# Shaping a nanobody against an S26 peptidase domain

An arginine sits on a loop just beyond a β-strand of our target, a peptidase S26 domain-containing protein from Robiginitomaculaceae. It offers a binder both a positive charge to pair with and a long side chain to lie against.

Target sequence: MFEIVKVRGMSMHPTLAPGDYLILTKARSQMKNLRAGFVVVVDHPKFGIIVKRIKSRGANHIRLIGDGTTSTDSDRLGDIPLSWIKGRVRLIITPKGIRRL

Starting nanobody: EVQLVESGGGLVQAGDSLRLSCTASGRTSSIKYMAWFRQAPGKEREFVSVIRTDTGSTDYADSVRGRFSISADSAKNTVYLQMNSLKPEDTAVYYCAVSLVYVADFNGGPDELDHWGQGTQVTVSS

A model of the two together, with the target as the first chain:
Amino acid sequence: MFEIVKVRGMSMHPTLAPGDYLILTKARSQMKNLRAGFVVVVDHPKFGIIVKRIKSRGANHIRLIGDGTTSTDSDRLGDIPLSWIKGRVRLIITPKGIRRL
Amino acid sequence: EVQLVESGGGLVQAGDSLRLSCTASGRTSSIKYMAWFRQAPGKEREFVSVIRTDTGSTDYADSVRGRFSISADSAKNTVYLQMNSLKPEDTAVYYCAVSLVYVADFNGGPDELDHWGQGTQVTVSS
């Protein structure tokens, strides 16, 4: 019940690096308990598959931010409907090993 | 494993059109993206176009946008690149490539693709 996503961009540096693989969960309990600080993968209609950290959560949406050197992405992305979330990142597979989030 | 075979390359004149095909075989149900790249002599492979197999969503390099069109026939496991208004600078070996996983922040780098075809030569004379 896991999905694998490969990382390409730098927006989550240093938490994620290009070439990392992400293991996602979309379990109901994980989706119900999404909160600021969690890392999620979103299937965005305009921007495609993206990975970001939850900046804040409202009732029916989240706001996103990257860990990189700029935080302006949240304004460009706006409110993200929960239905666009592919899953919460739980594991990161790197050349050095596996990390939990 | 996935195997990719390109076809349709050739010699054409500037202004002509050409259609490339790429047929995938093997474990094709896991393909998430099918893409075209090209490599001119002495240059790095560069992104041309991509299609996401589940949504049909497409993207193009700026140098080909409006002239090239990518499409897929999922029944045949085949992706096409329709190349219109060809220019001498389009001369290259064109490669089909696929990714078997979704890629976050896909930007058209060759490192994003898992399997590559042999390539087909396109030569555009003036």

Residues are numbered sequentially along each chain, without an antibody scheme. Nothing here is measured: structures are predicted, and each effect comes from comparing how a model rates their interfaces.

The arginine is target R8, contacted by N107 and E112 of the binder's CDR3 loop. In the same loop, Y102, A104 and D105 form backbone hydrogen bonds with target K6, R8 and I49. From CDR2, binder R52 makes a salt bridge with target D43.

## 1. Y102R/V103I

Y102R/V103I is far less likely to bind than the starting design, by the model. Binder Y102 originally rests against target E3, I49 and K86, while V103 only grazes the site. The mutant cannot be placed reliably. Trading an aromatic ring for a positive charge near K86 may hurt, but the substitutions are not tested separately.

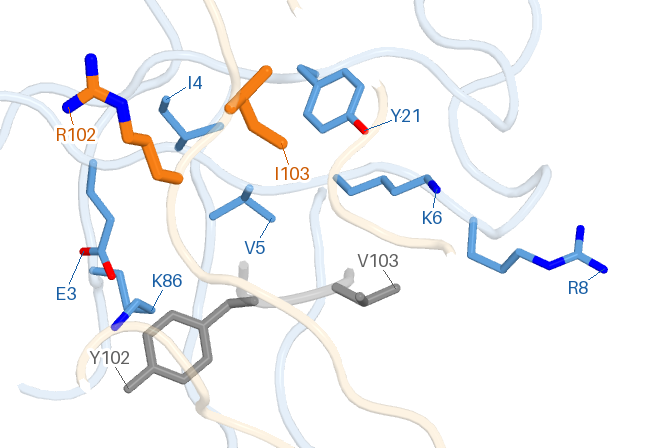
Y102R/V103I overlaid on the earlier pose near target E3, K6 and K86, with old side chains gray, new ones orange and target residues blue. Throughout, dashed lines are the polar contacts of just the one model drawn; the description keeps to bonds found in a majority of the models.

## 2. V103R

The model finds V103R much less likely to bind. The binder's valine lies at the fringe of target K6 and R8, and arginine there yields no dependable complex. Repulsion between positive side chains is a plausible cause, as is losing valine's preference for an extended backbone.

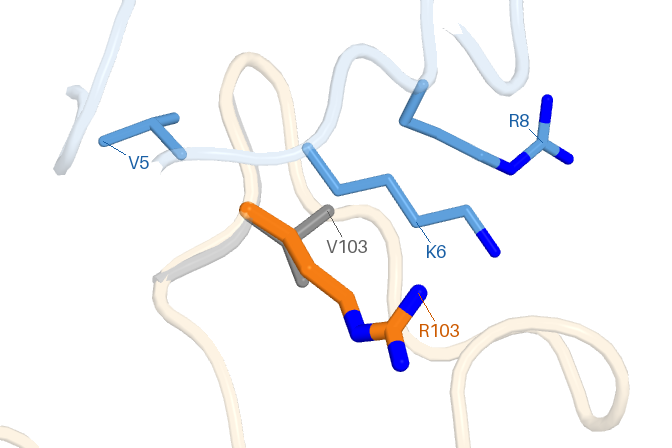
V103R beside target V5, K6 and R8.

## 3. R52M/D105E

With R52M/D105E, predicted binding is less likely. Methionine keeps binder R52's contact with target I49 but cannot form its salt bridge to D43. Binder E105 retains the bridge to target K52 and adds contacts with S11 and I50, although binder A104 loses I50. The missing D43 bridge may outweigh these gains.

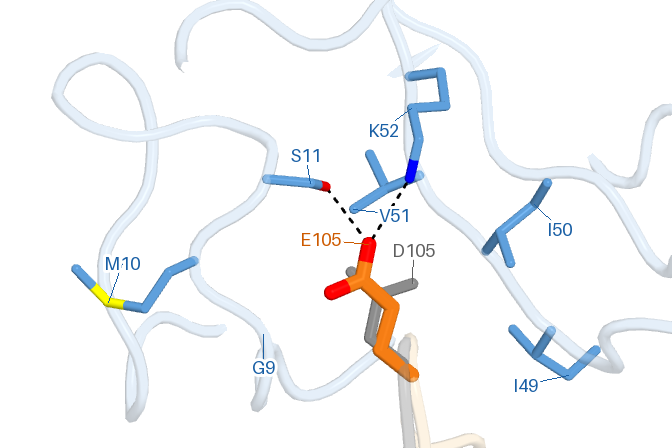
D105E among target G9, S11, I49, I50 and K52.

## 4. V101I/A104F

V101I/A104F makes binding far less likely in the model. Binder V101 sits loosely by target I4, K6 and Y21, whereas A104 nestles against I50 and V51. No trustworthy pose emerges, perhaps because a phenyl ring is hard to fit where the backbones run so close.

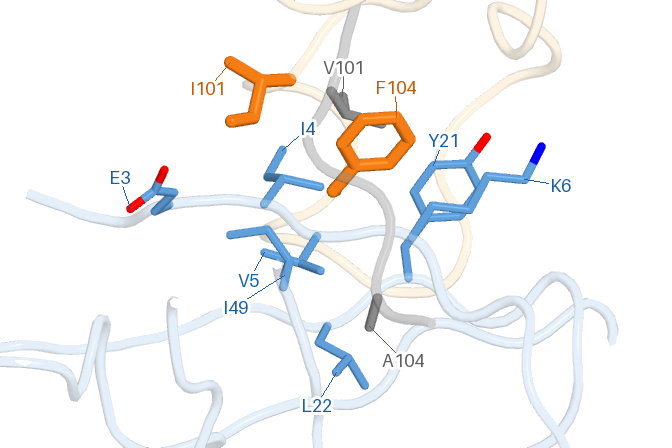
V101I/A104F overlaid on the earlier pose near target I4, K6, Y21 and I49.

## 5. Y102H/A104F

Y102H/A104F is also far less likely to bind, by the model, and has no reliable placement. Histidine offers target E3, I49 and K86 a smaller ring, while phenylalanine again replaces a closely packed methyl group. Either could disturb the backbone pairing with target K6.

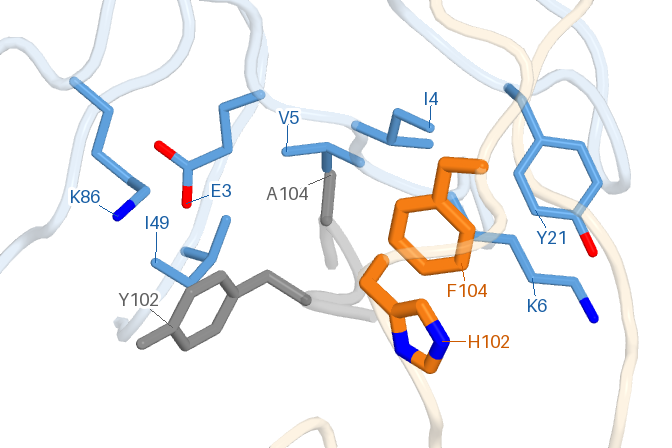
Y102H/A104F overlaid on the earlier pose near target E3, K6, I49 and K86.

## 6. G109W/E112D

The model rates G109W/E112D more likely to bind, making it the best design so far. Binder E112 pairs only with target R8, but the shorter aspartate forms salt bridges with both K6 and R8. Neither glycine nor tryptophan at binder position 109 holds a steady contact. Better charge pairing is a reasonable explanation, though unproven, and both substitutions carry forward.

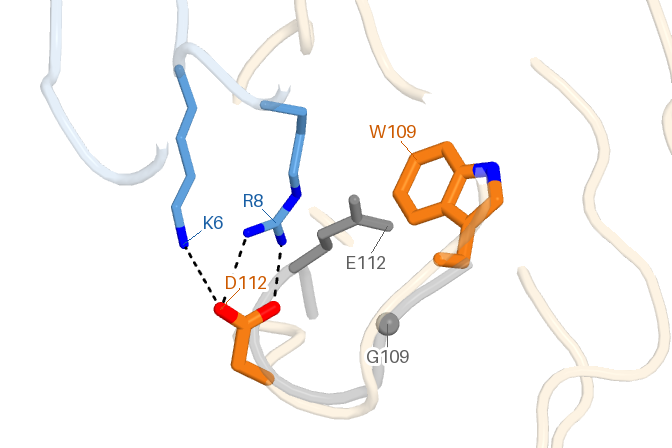
G109W/E112D near target K6 and R8, with the earlier binder overlaid on the mutant's pose.

## 7. D111E

Adding D111E makes predicted binding more likely again, and it is kept. Binder D111 has by now lost its starting hydrogen bond to target K6. Glutamate, equally charged but longer, restores this backbone-mediated bond. Binder V103 shifts from target R8 to K6, and W109 settles against R8, suggesting that the loop adjusts as a whole. The gain comes even though binder D105 loses a hydrogen bond to target S11 and binder D54 approaches the like-charged target D43.

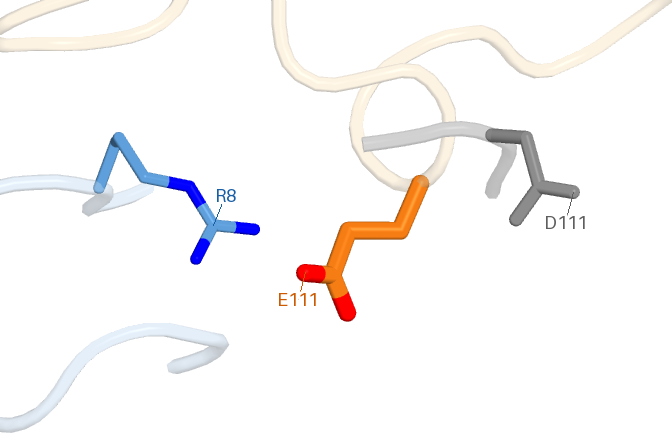
D111E with target R8.

## 8. R52Y/V103D/D112Q

R52Y/V103D/D112Q is much less likely to bind than the best design so far, by the model. It removes the binder charges that pair with target D43, K6 and R8, and puts a carboxylate where valine leans on K6. Without a credible pose, the effects cannot be untangled.

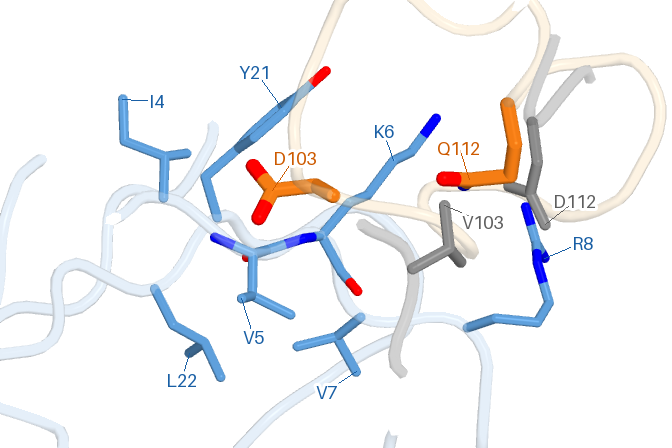
V103D and D112Q overlaid on the earlier pose near target V5, K6 and R8.

## 9. V101I/A104M

For V101I/A104M, the modelled likelihood of binding falls sharply. Locally, packing grows: isoleucine meets target I4 and Y21, and methionine reaches V7 and R8. However, the backbone hydrogen bonds from binder 104 to target R8 and from binder D105 to target I49 disappear. The longer side chain may wedge the backbones apart.

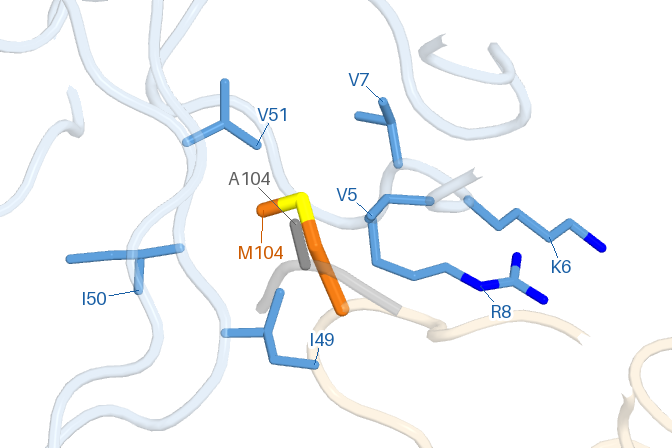
A104M among target V7, R8, I49, I50 and V51.

## 10. S99D

S99D leaves the nanobody far less likely to bind, according to the model. Binder S99 has no stable target contact and the mutant has no reliable pose, so contacts do not explain this. A charge at the base of CDR3 might alter the loop's shape.

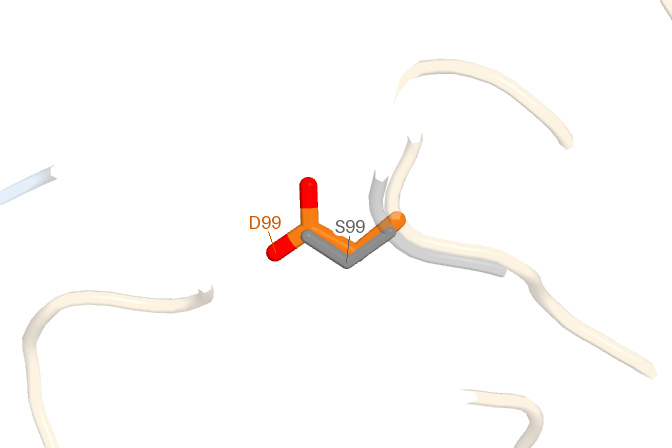
S99D overlaid on the earlier pose, with no target residue close enough to draw.

## 11. D105R

By the model, D105R is less likely to bind. Arginine preserves aspartate's contact with target G9 and its backbone bond to I49, but brings a positive charge close to target R76. That repulsion probably accounts for the decline.

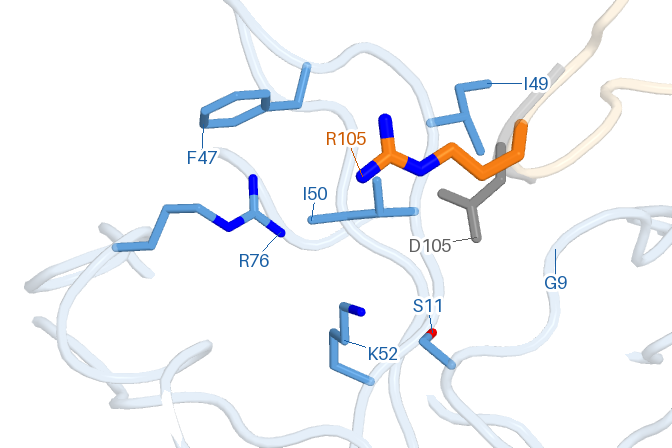
D105R near target G9, I49, K52 and R76.

## 12. Y33L/A104Q

Y33L/A104Q is predicted to be far less likely to bind. Binder Y33, in CDR1, only brushes target I49, while A104 fits against the hydrophobic I49, I50 and V51. Glutamine's size and polarity both seem ill suited there, though the mutant's placement is too uncertain to confirm it.

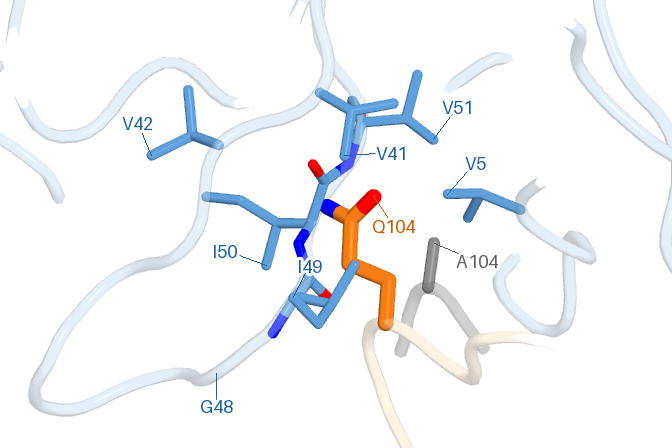
A104Q overlaid on the earlier pose near target V41, I49, I50 and V51.

## 13. Y102P/F106A

Binding becomes much less likely in the model with Y102P/F106A. Proline keeps the backbone bond to target K6 but loses tyrosine's packing against E3, I49 and K86. Binder 106 only skims target R8 before and after, while binder W109 and E111 lose their contacts. The tyrosine ring appears valuable, although F106 may also support the loop.

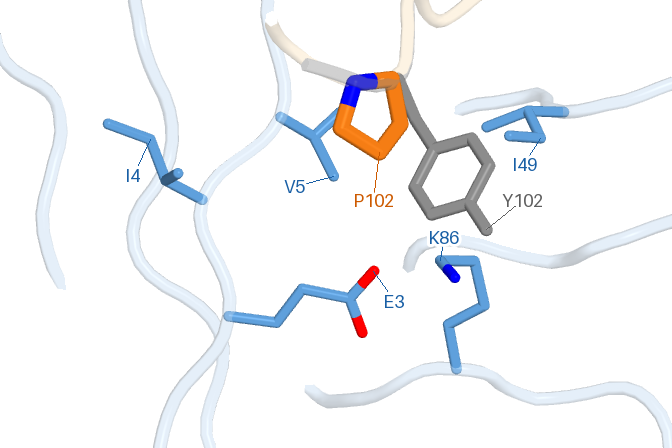
Y102P near target E3, I49 and K86.

## 14. V101F/V103I/W109G

V101F/V103I/W109G is about as likely to bind as the best design so far, by the model, and is not kept. Phenylalanine lies against target I4, K6 and Y21, isoleucine maintains valine's contact with K6, and glycine gives up tryptophan's contact with R8. Binder D114 gains a salt bridge to K6, so gains and losses may cancel. That V103I is tolerated here points toward Y102R as the problem in the first mutant.

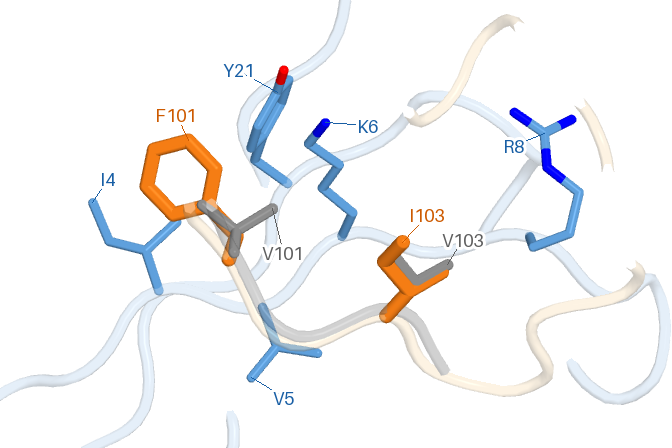
V101F and V103I beside target I4, K6, R8 and Y21.

## 15. A104V/E111S/D112N

The model judges A104V/E111S/D112N far less likely to bind and finds no convincing pose. Valine adds branching where alanine meets target I49, I50 and V51. The other substitutions remove negative charges, including the one that pairs with target K6 and R8. Crowding and lost attraction could both contribute.

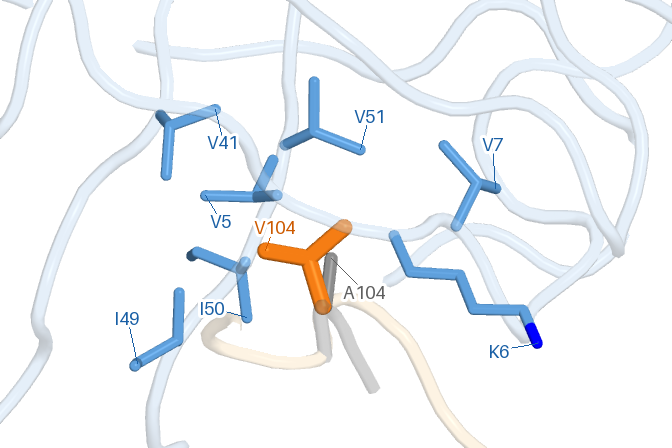
A104V among target V7, V41, I49, I50 and V51.

## 16. G108Y/W109A/L113F

G108Y/W109A/L113F is more likely to bind, by the model, and all three substitutions carry forward. None of the new side chains touches the target steadily. Binder W109's packing against target R8 is lost, as is E111's bond to target K6. The contacts do not explain the gain, though replacing a flexible glycine might help the loop hold its shape.

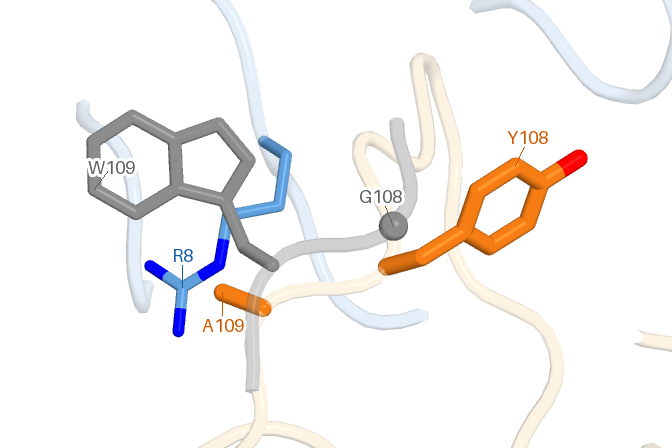
G108Y and W109A with target R8.

## 17. A104Y

A104Y alone makes predicted binding far less likely. Tyrosine retains alanine's backbone bonds and hydrophobic contacts, reaches target V7 and G9, and hydrogen-bonds to S11. These added contacts do not account for the result. Strain from fitting a larger residue is one inference consistent with every mutant at this position.

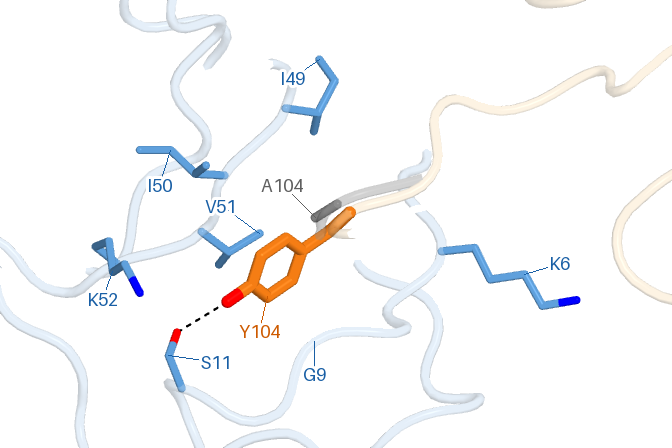
A104Y among target K6, G9, S11, I49, I50 and V51.

## What this target wants from a binder

The best design overall is mutant 16, which the model finds far more likely to bind than the start. Its net substitutions are G108Y/G109A/D111E/E112D/L113F.

Final nanobody: EVQLVESGGGLVQAGDSLRLSCTASGRTSSIKYMAWFRQAPGKEREFVSVIRTDTGSTDYADSVRGRFSISADSAKNTVYLQMNSLKPEDTAVYYCAVSLVYVADFNYAPEDFDHWGQGTQVTVSS

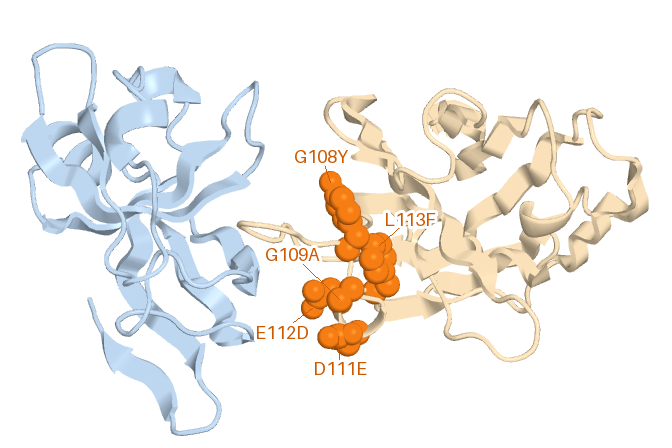
The final complex, with the target pale blue, the binder pale orange and side chains that differ from the start shown as orange spheres.

The predictions favor a CDR3 whose residues 102 to 105 pair backbone to backbone with target K6, R8 and I49. On the binder, they favor tyrosine at 102, valine or perhaps isoleucine at 103, alanine at 104 and aspartate at 105. Complementary charges flank this stretch: binder R52 meets target D43, and binder D112 meets target K6 and R8, with glutamate preferred to aspartate at 111.

The predictions argue against enlarging binder 104, placing arginine at 103 or 105, or putting aspartate at 99. Combined mutants also caution against losing the ring at 102 or the flanking salt bridges. All the predicted gains come from binder positions 108 to 113, some without any new contact, while the backbone-paired stretch keeps its original sequence.